A nanobody against Mucilaginibacter lactate dehydrogenase

The target, lactate dehydrogenase from Mucilaginibacter (possibly a single domain of it): MKAIAYNIKPFEKEFLAIANHKKHEITLISNNLTTDTAIFAEGKTAAIITVDDEVSADVMEKLAIAGIKYIVTRSSETGHINKEAAGLFGIKLANIPLTSPQHIQSGDDELQEISNQTIRCLDLWQLNKCVGKACVCAKGCRAVVEDEIKETV

The starting nanobody: QVQLQESGGGLVQAGGSLRLSCAASGNINGDYLEGWYRQAPGKEREFVAGIYFNGRTIYADSVKGRFTISRDNAKNTVYLQMNSLKPEDTAVYYCAVQYAVTLDSDDDYDYWGQGTQVTVSS

Backbone model:
């Protein structure tokens, strides 16, 4: 799969490379994802972002035009992503639940686990038939949005 | 490896103009964004203007219509023409080249200059 990773710091590159094992064609850029930097997603199928990358409706549209079908955020938070716009453009979403204390012994272990789970999302999406059932993160994001929308007076 | 040297900063009155230059040394190839960021005291660094390897230009909303970015490929130099300057344009201006690189390459993907001060007096 071809992917673009936004907001990658130099020290994060190694962990992502180890997790990927040269499996996916991943392009890196240090810039945040904005309406201005979305052009780097042209020809890519997946975008890898962080909590610092705000994905407004306008950004989501530009990603869809670029050919993006999948977004994974390297965070448990999803408030930076316009989920309604993702649904409108048919873009599937995933987050990274970072709540495995047995796995995280240091900052490096956390970074490696984030990278491992990010690549797992790409693997599942590349298999296509597993994405709807196998990608727990996407359902979690949608469930949160539906609960908030159904909140009434 | 790329090294960046900014010049052209200084003190100017509101409504005035400055032209910043960013001279690059080394090889510049591949997919990249070259441009300018600025940081005012007590604020986060913000994007100002950029030019892609294919010549497409982009601007922050706060500078559209006042600033123009251009590139001289023969000189490996990017220019920021700043017109109709306002006191809120006062900042340190940084030149940057930001590459889109493959994960498995050993290349660095971001290079920054040291900054040049722009001060706009009222």

The site spanned a target strand running from I26 to I29, helical surfaces around K13 to N20 and around F40, and loops bearing I8, S30, N31 and D36. The binder's CDR3 lay along the strand, with V101 and L103 making backbone hydrogen bonds to target L28 and I26. Its CDR2 faced target D36 and F40. Residues are numbered sequentially along each chain, not by an antibody scheme.

All structures and binding outcomes here were computed, and none was measured. Each candidate was made by changing binder residues in the running best and was then compared with it.

1. With Y52→F, I58→N and A100→N, the nanobody was predicted to bind more weakly. Y52 had hydrogen-bonded to the backbone of target D36 and rested on I39 and F40, while I58 lay against target D36 and A100 against F40. The candidate could not be placed reliably, so its new contacts were unknown. Polar asparagines may have been poor replacements for two nonpolar side chains, but no single change could be blamed.

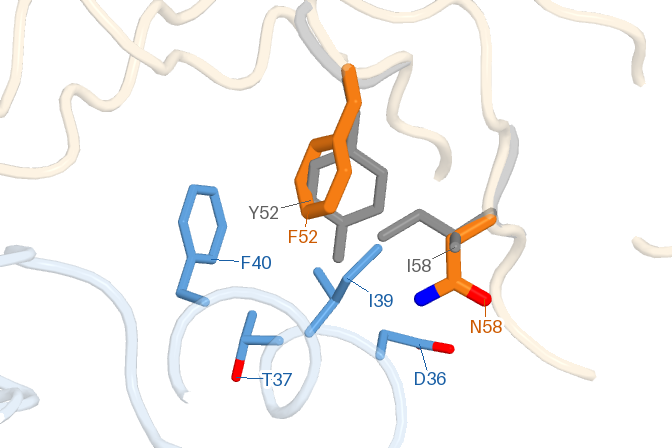
Y52→F and I58→N, overlaid on the earlier pose near target D36, I39 and F40, with old side chains gray, new ones orange and target residues blue. Only one of the repeated predictions is pictured each time, with dashes for its possible hydrogen bonds; some don't hold up in repeat predictions, and the text doesn't count them.

2. The CDR3 changes V101→F, T102→S and D106→T also weakened predicted binding. V101 had paired its backbone with target L28, whereas T102 and D106 only grazed target I26 and K13. No dependable pose emerged. Valine favors an extended backbone, and a bulky ring in its place may have disturbed the pairing.

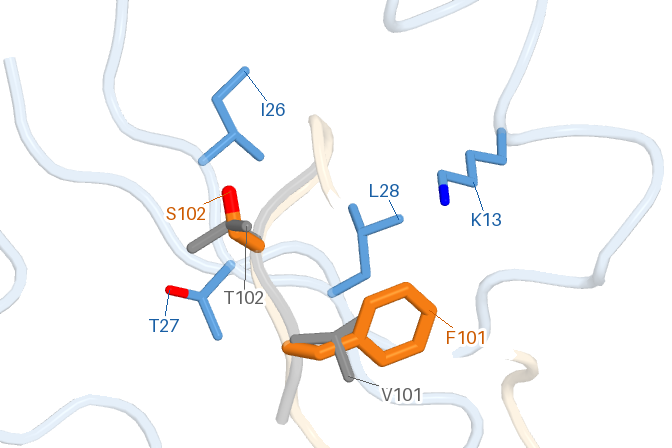
V101→F and T102→S beside target K13, I26, T27 and L28.

3. A candidate carrying R56→I and D110→T was predicted to bind more weakly. R56 had sat at the fringe of target D36 and I39, and D110 had hydrogen-bonded to target S30. Both charges were removed together and the resulting pose was uncertain, leaving the cause unresolved.

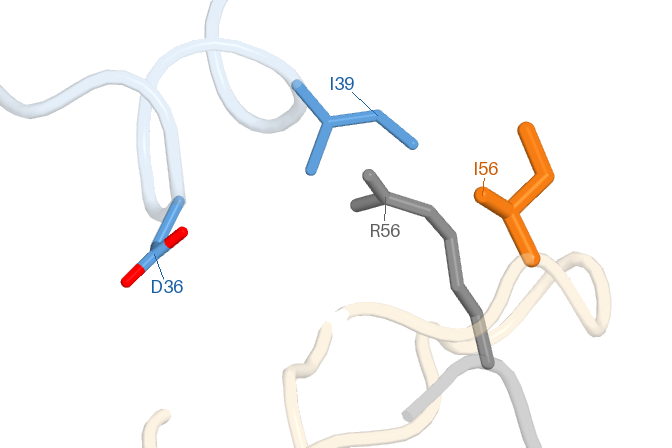
R56→I near target D36 and I39.

4. Y59→M, L103→F and D104→Y lowered the predicted affinity. L103 had nestled among target L16, A17, N20, I26 and L28. Y59 had no lasting contact, and D104 just brushed target K22. Phenylalanine may have been too large for the space at 103, although no trustworthy pose was available to show it.

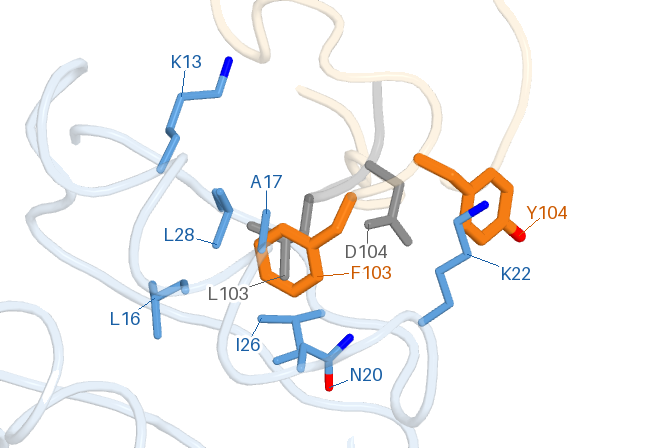
L103→F and D104→Y among target L16, A17, N20, K22, I26 and L28.

5. Weaker binding was also predicted for L33→R, Y59→R and D104→T. The original residues had done little at the interface: L33 skimmed target N31 and F40, D104 skimmed K22, and Y59 made no consistent contact. The candidate had no reliable placement, and these contacts did not explain the result.

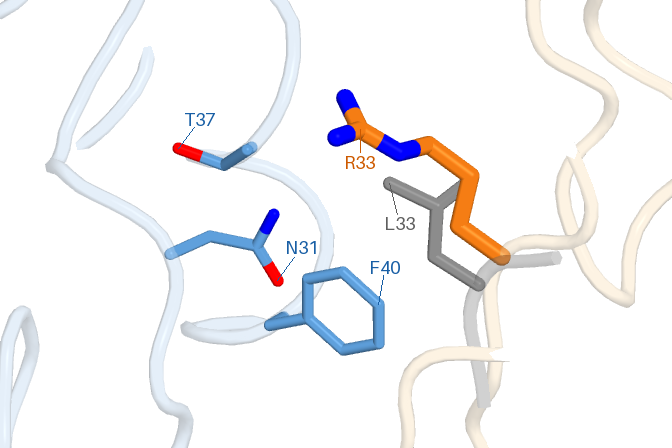
L33→R near target N31, T37 and F40.

6. With A100→M and L103→V, the design was predicted to bind more tightly and became the running best. Alanine had reached only target F40, but the longer, flexible methionine also covered T27 and I29. V103 gave up target N20 while keeping leucine's other packing partners and the backbone bond to I26. Elsewhere, binder Y32 settled against target I29, N31 and F40, and binder Y52 lost its hydrogen bond to D36. Broader nonpolar packing plausibly helped, though the two changes were not tested apart.

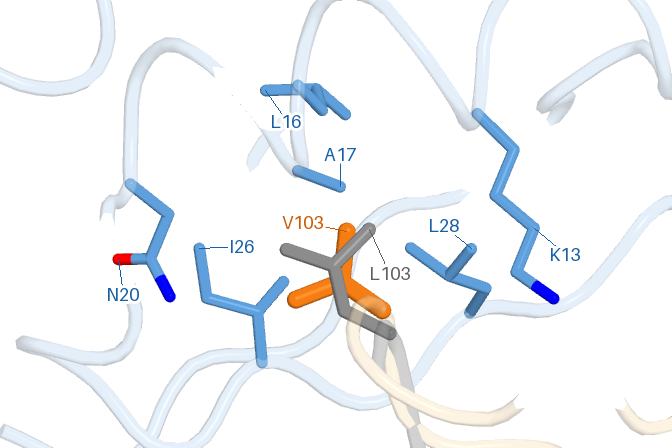
L103→V among target L16, A17, N20, I26 and L28.

7. Y52→P and F53→I gave a candidate predicted to bind much more weakly. In the running best, Y52 leaned on target D36 and F53 on target F40. Both aromatic rings were removed, and proline may also have distorted CDR2. With the pose in doubt, these effects could not be separated.

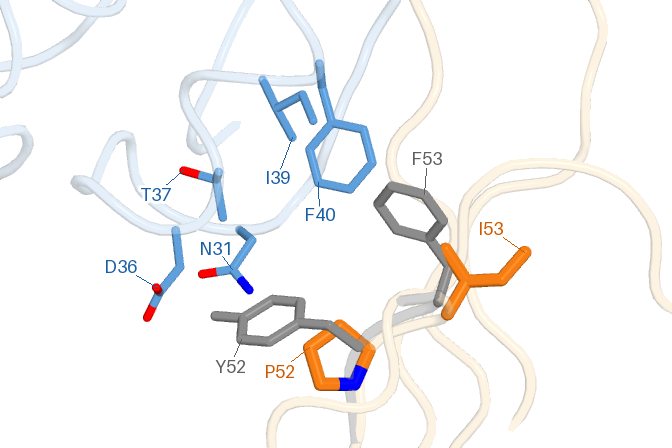
Y52→P and F53→I, overlaid on the earlier pose near target D36, T37, I39 and F40.

8. The pair R56→Y and Y109→L was predicted to bind much more tightly, and both changes were carried forward. R56 had by now formed a salt bridge with target D36, which tyrosine replaced with packing. Y109 had hydrogen-bonded to the backbone of target I8 and K9 and touched I8, P10 and S30, whereas leucine lay against I8, L28 and I29. Binder V101 gained contact with target K13, as binder D107 lost a backbone hydrogen bond to it. Burying nonpolar surface may have outweighed the lost polar bonds, which must compete with water.

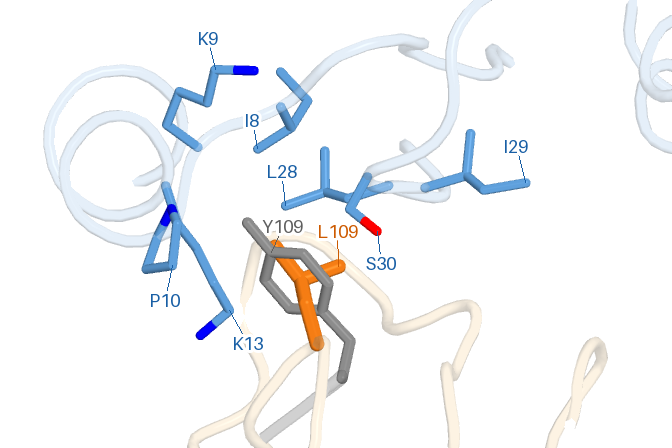
Y109→L beside target I8, K9, P10, L28, I29 and S30.

9. Predicted binding fell sharply with Y32→F, F53→W and V103→I. Y32 had packed against target I29, N31 and F40 and hydrogen-bonded to N31, but phenylalanine, lacking the hydroxyl, held no stable contact. W53 and I103 kept their predecessors' partners. Binder V101 and D104 lost their packing on target K13 and K22, while binder Q98 and D107 gained hydrogen bonds to N31 and K13. Position 32 was the likeliest cause, though it was not isolated.

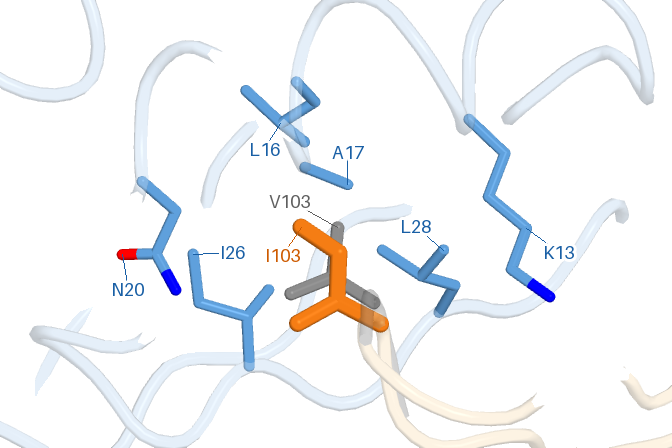
V103→I among target L16, A17, N20, I26 and L28.

10. Y52→F, Q98→L and D110→E together were predicted to tighten binding, giving a new running best. Y52, which had already lost its hydrogen bond, was touching only target F40, and phenylalanine spread across D36, T37 and F40. L98 surrendered glutamine's hydrogen bond to target S30 and merely grazed N31. The longer E110 kept aspartate's bond to S30 and added packing on P10 and S30, while binder V103 reached target N20. Y52→F had also appeared in candidate 1, so its companions or the surrounding design evidently mattered.

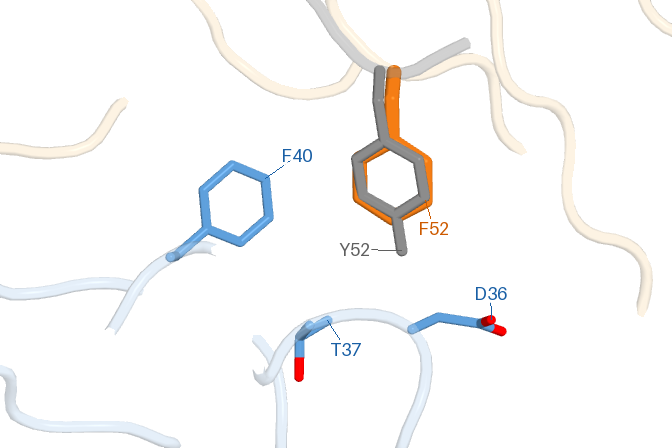
Y52→F against target D36, T37 and F40.

11. The candidate with I58→Y and D107→E was predicted to bind more weakly. Y58 retained isoleucine's contact with target D36 and added a hydrogen bond to N31, while position 107 stayed at the edge of target K13. However, binder Y32 lost its own bond to N31 and its packing on I29 and N31. The new tyrosine may have competed with it for the same asparagine.

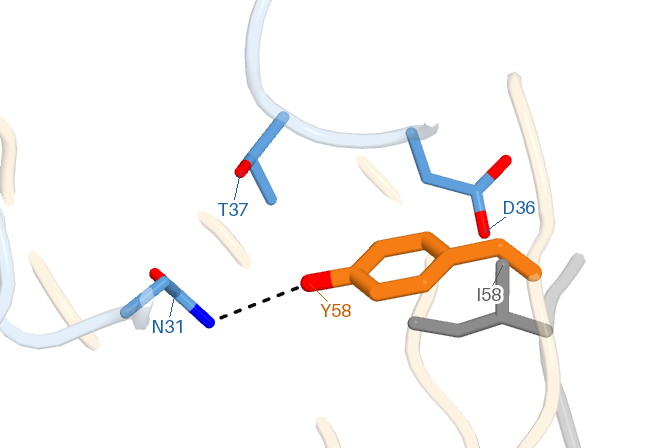
I58→Y near target N31, D36 and T37.

12. L33→S and D104→G led to much weaker predicted binding. L33 had lightly touched target N31, and serine made no regular contact. D104 had rested against target K22, whereas glycine only skimmed A17. The pose shifted, and binder V101 and S105 lost their hold on target K13, as did binder E110 on P10. Losing an acid beside a lysine, or making CDR3 more flexible, could have contributed.

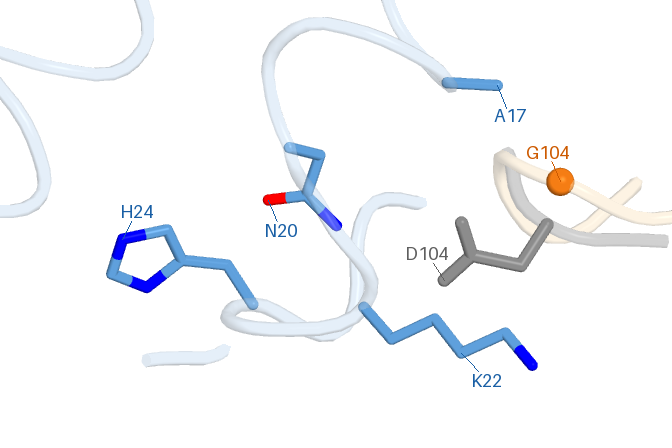
D104→G near target A17, N20, K22 and H24.

13. With Y32→W, T102→S and D104→S, the design was again predicted to bind far more weakly. Tryptophan maintained none of Y32's contacts with target I29, N31 and F40, so a larger ring appeared to be no substitute. S102 was as peripheral as threonine had been. S104 scarcely reached target K22, where aspartate had packed, and binder V103 lost target N20.

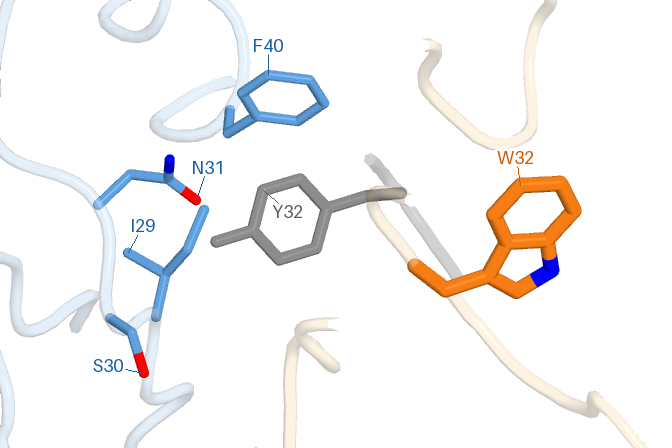
Y32→W beside target I29, S30, N31 and F40.

14. A large drop in predicted affinity followed V101→Y and D104→Y. V101 had packed against target K13 and L28 and paired with the L28 backbone, and D104 had lain against target K22. As in candidate 2, an aromatic residue at 101 came with an unreliable pose. Crowding along the strand was one possible reason, but the change at 104 could equally have mattered.

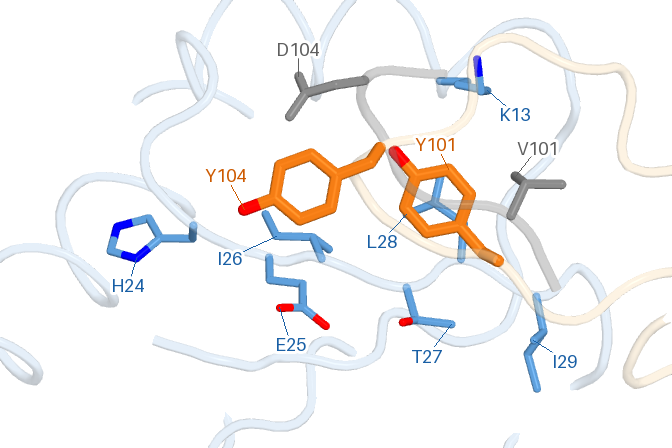
V101→Y and D104→Y, overlaid on the earlier pose along target K13 and H24 to I29.

15. Y32→S and L33→H were predicted to weaken binding. The small serine preserved none of tyrosine's contacts with target I29, N31 and F40, and binder F53 also came away from F40. H33 formed a hydrogen bond to target N31, which leucine had only brushed, but this apparently did not make up for the losses.

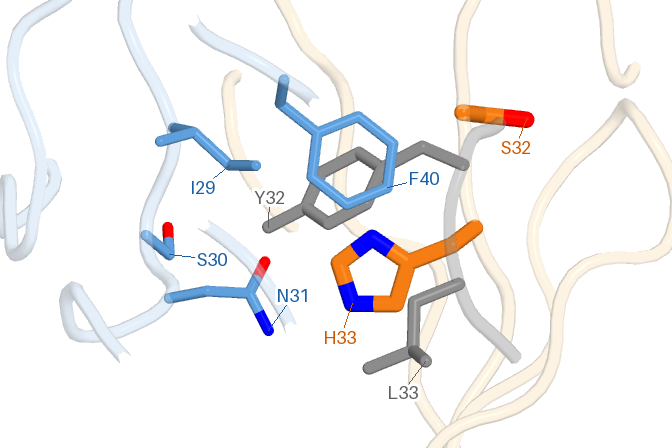
Y32→S and L33→H near target I29, S30, N31 and F40.

The best design overall was candidate 10, which combined Y52→F, R56→Y, Q98→L, A100→M, L103→V, Y109→L and D110→E. It was predicted to bind much more tightly than the starting nanobody, and its modelled interface was of moderate confidence.

Its sequence: QVQLQESGGGLVQAGGSLRLSCAASGNINGDYLEGWYRQAPGKEREFVAGIFFNGYTIYADSVKGRFTISRDNAKNTVYLQMNSLKPEDTAVYYCAVLYMVTVDSDDDLEYWGQGTQVTVSS

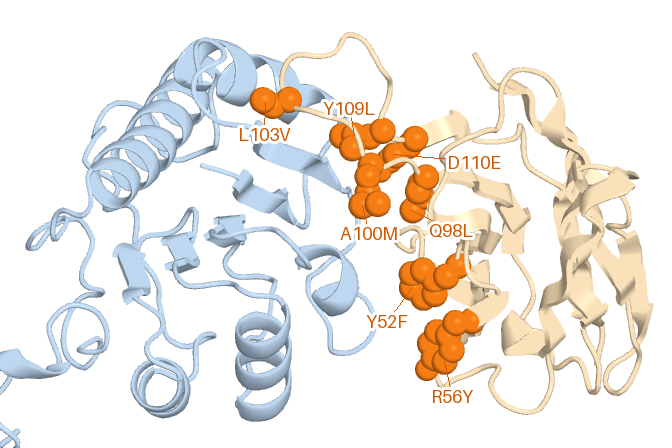
The final complex, with the target pale blue, the binder pale orange and side chains that differ from the start as orange spheres.

Because changes always came in groups, the preferences of individual positions remained inferences. The predictions favored a CDR3 that paired its backbone with target I26 and L28 and flanked that strand with aliphatic side chains: valine at 101 against target K13 and L28, valine at 103 among L16, A17 and N20, methionine at 100 over T27, I29 and F40, and leucine at 109 against I8, L28 and I29. Around target D36 and F40 they favored binder F52, F53, Y56 and I58, with Y56 also hydrogen-bonding to D36 in the final model.

The favored polar residues were binder Y32, which both packed and bonded to target N31, D104 beside target K22, and E110 at target P10 and S30. Every candidate that replaced Y32 or D104 was predicted to bind more weakly. The predictions also argued against aromatic residues at 101 or 103, removal of the rings at 52 and 53 together, and new hydrogen bonds to target N31 that came at the expense of Y32's contacts.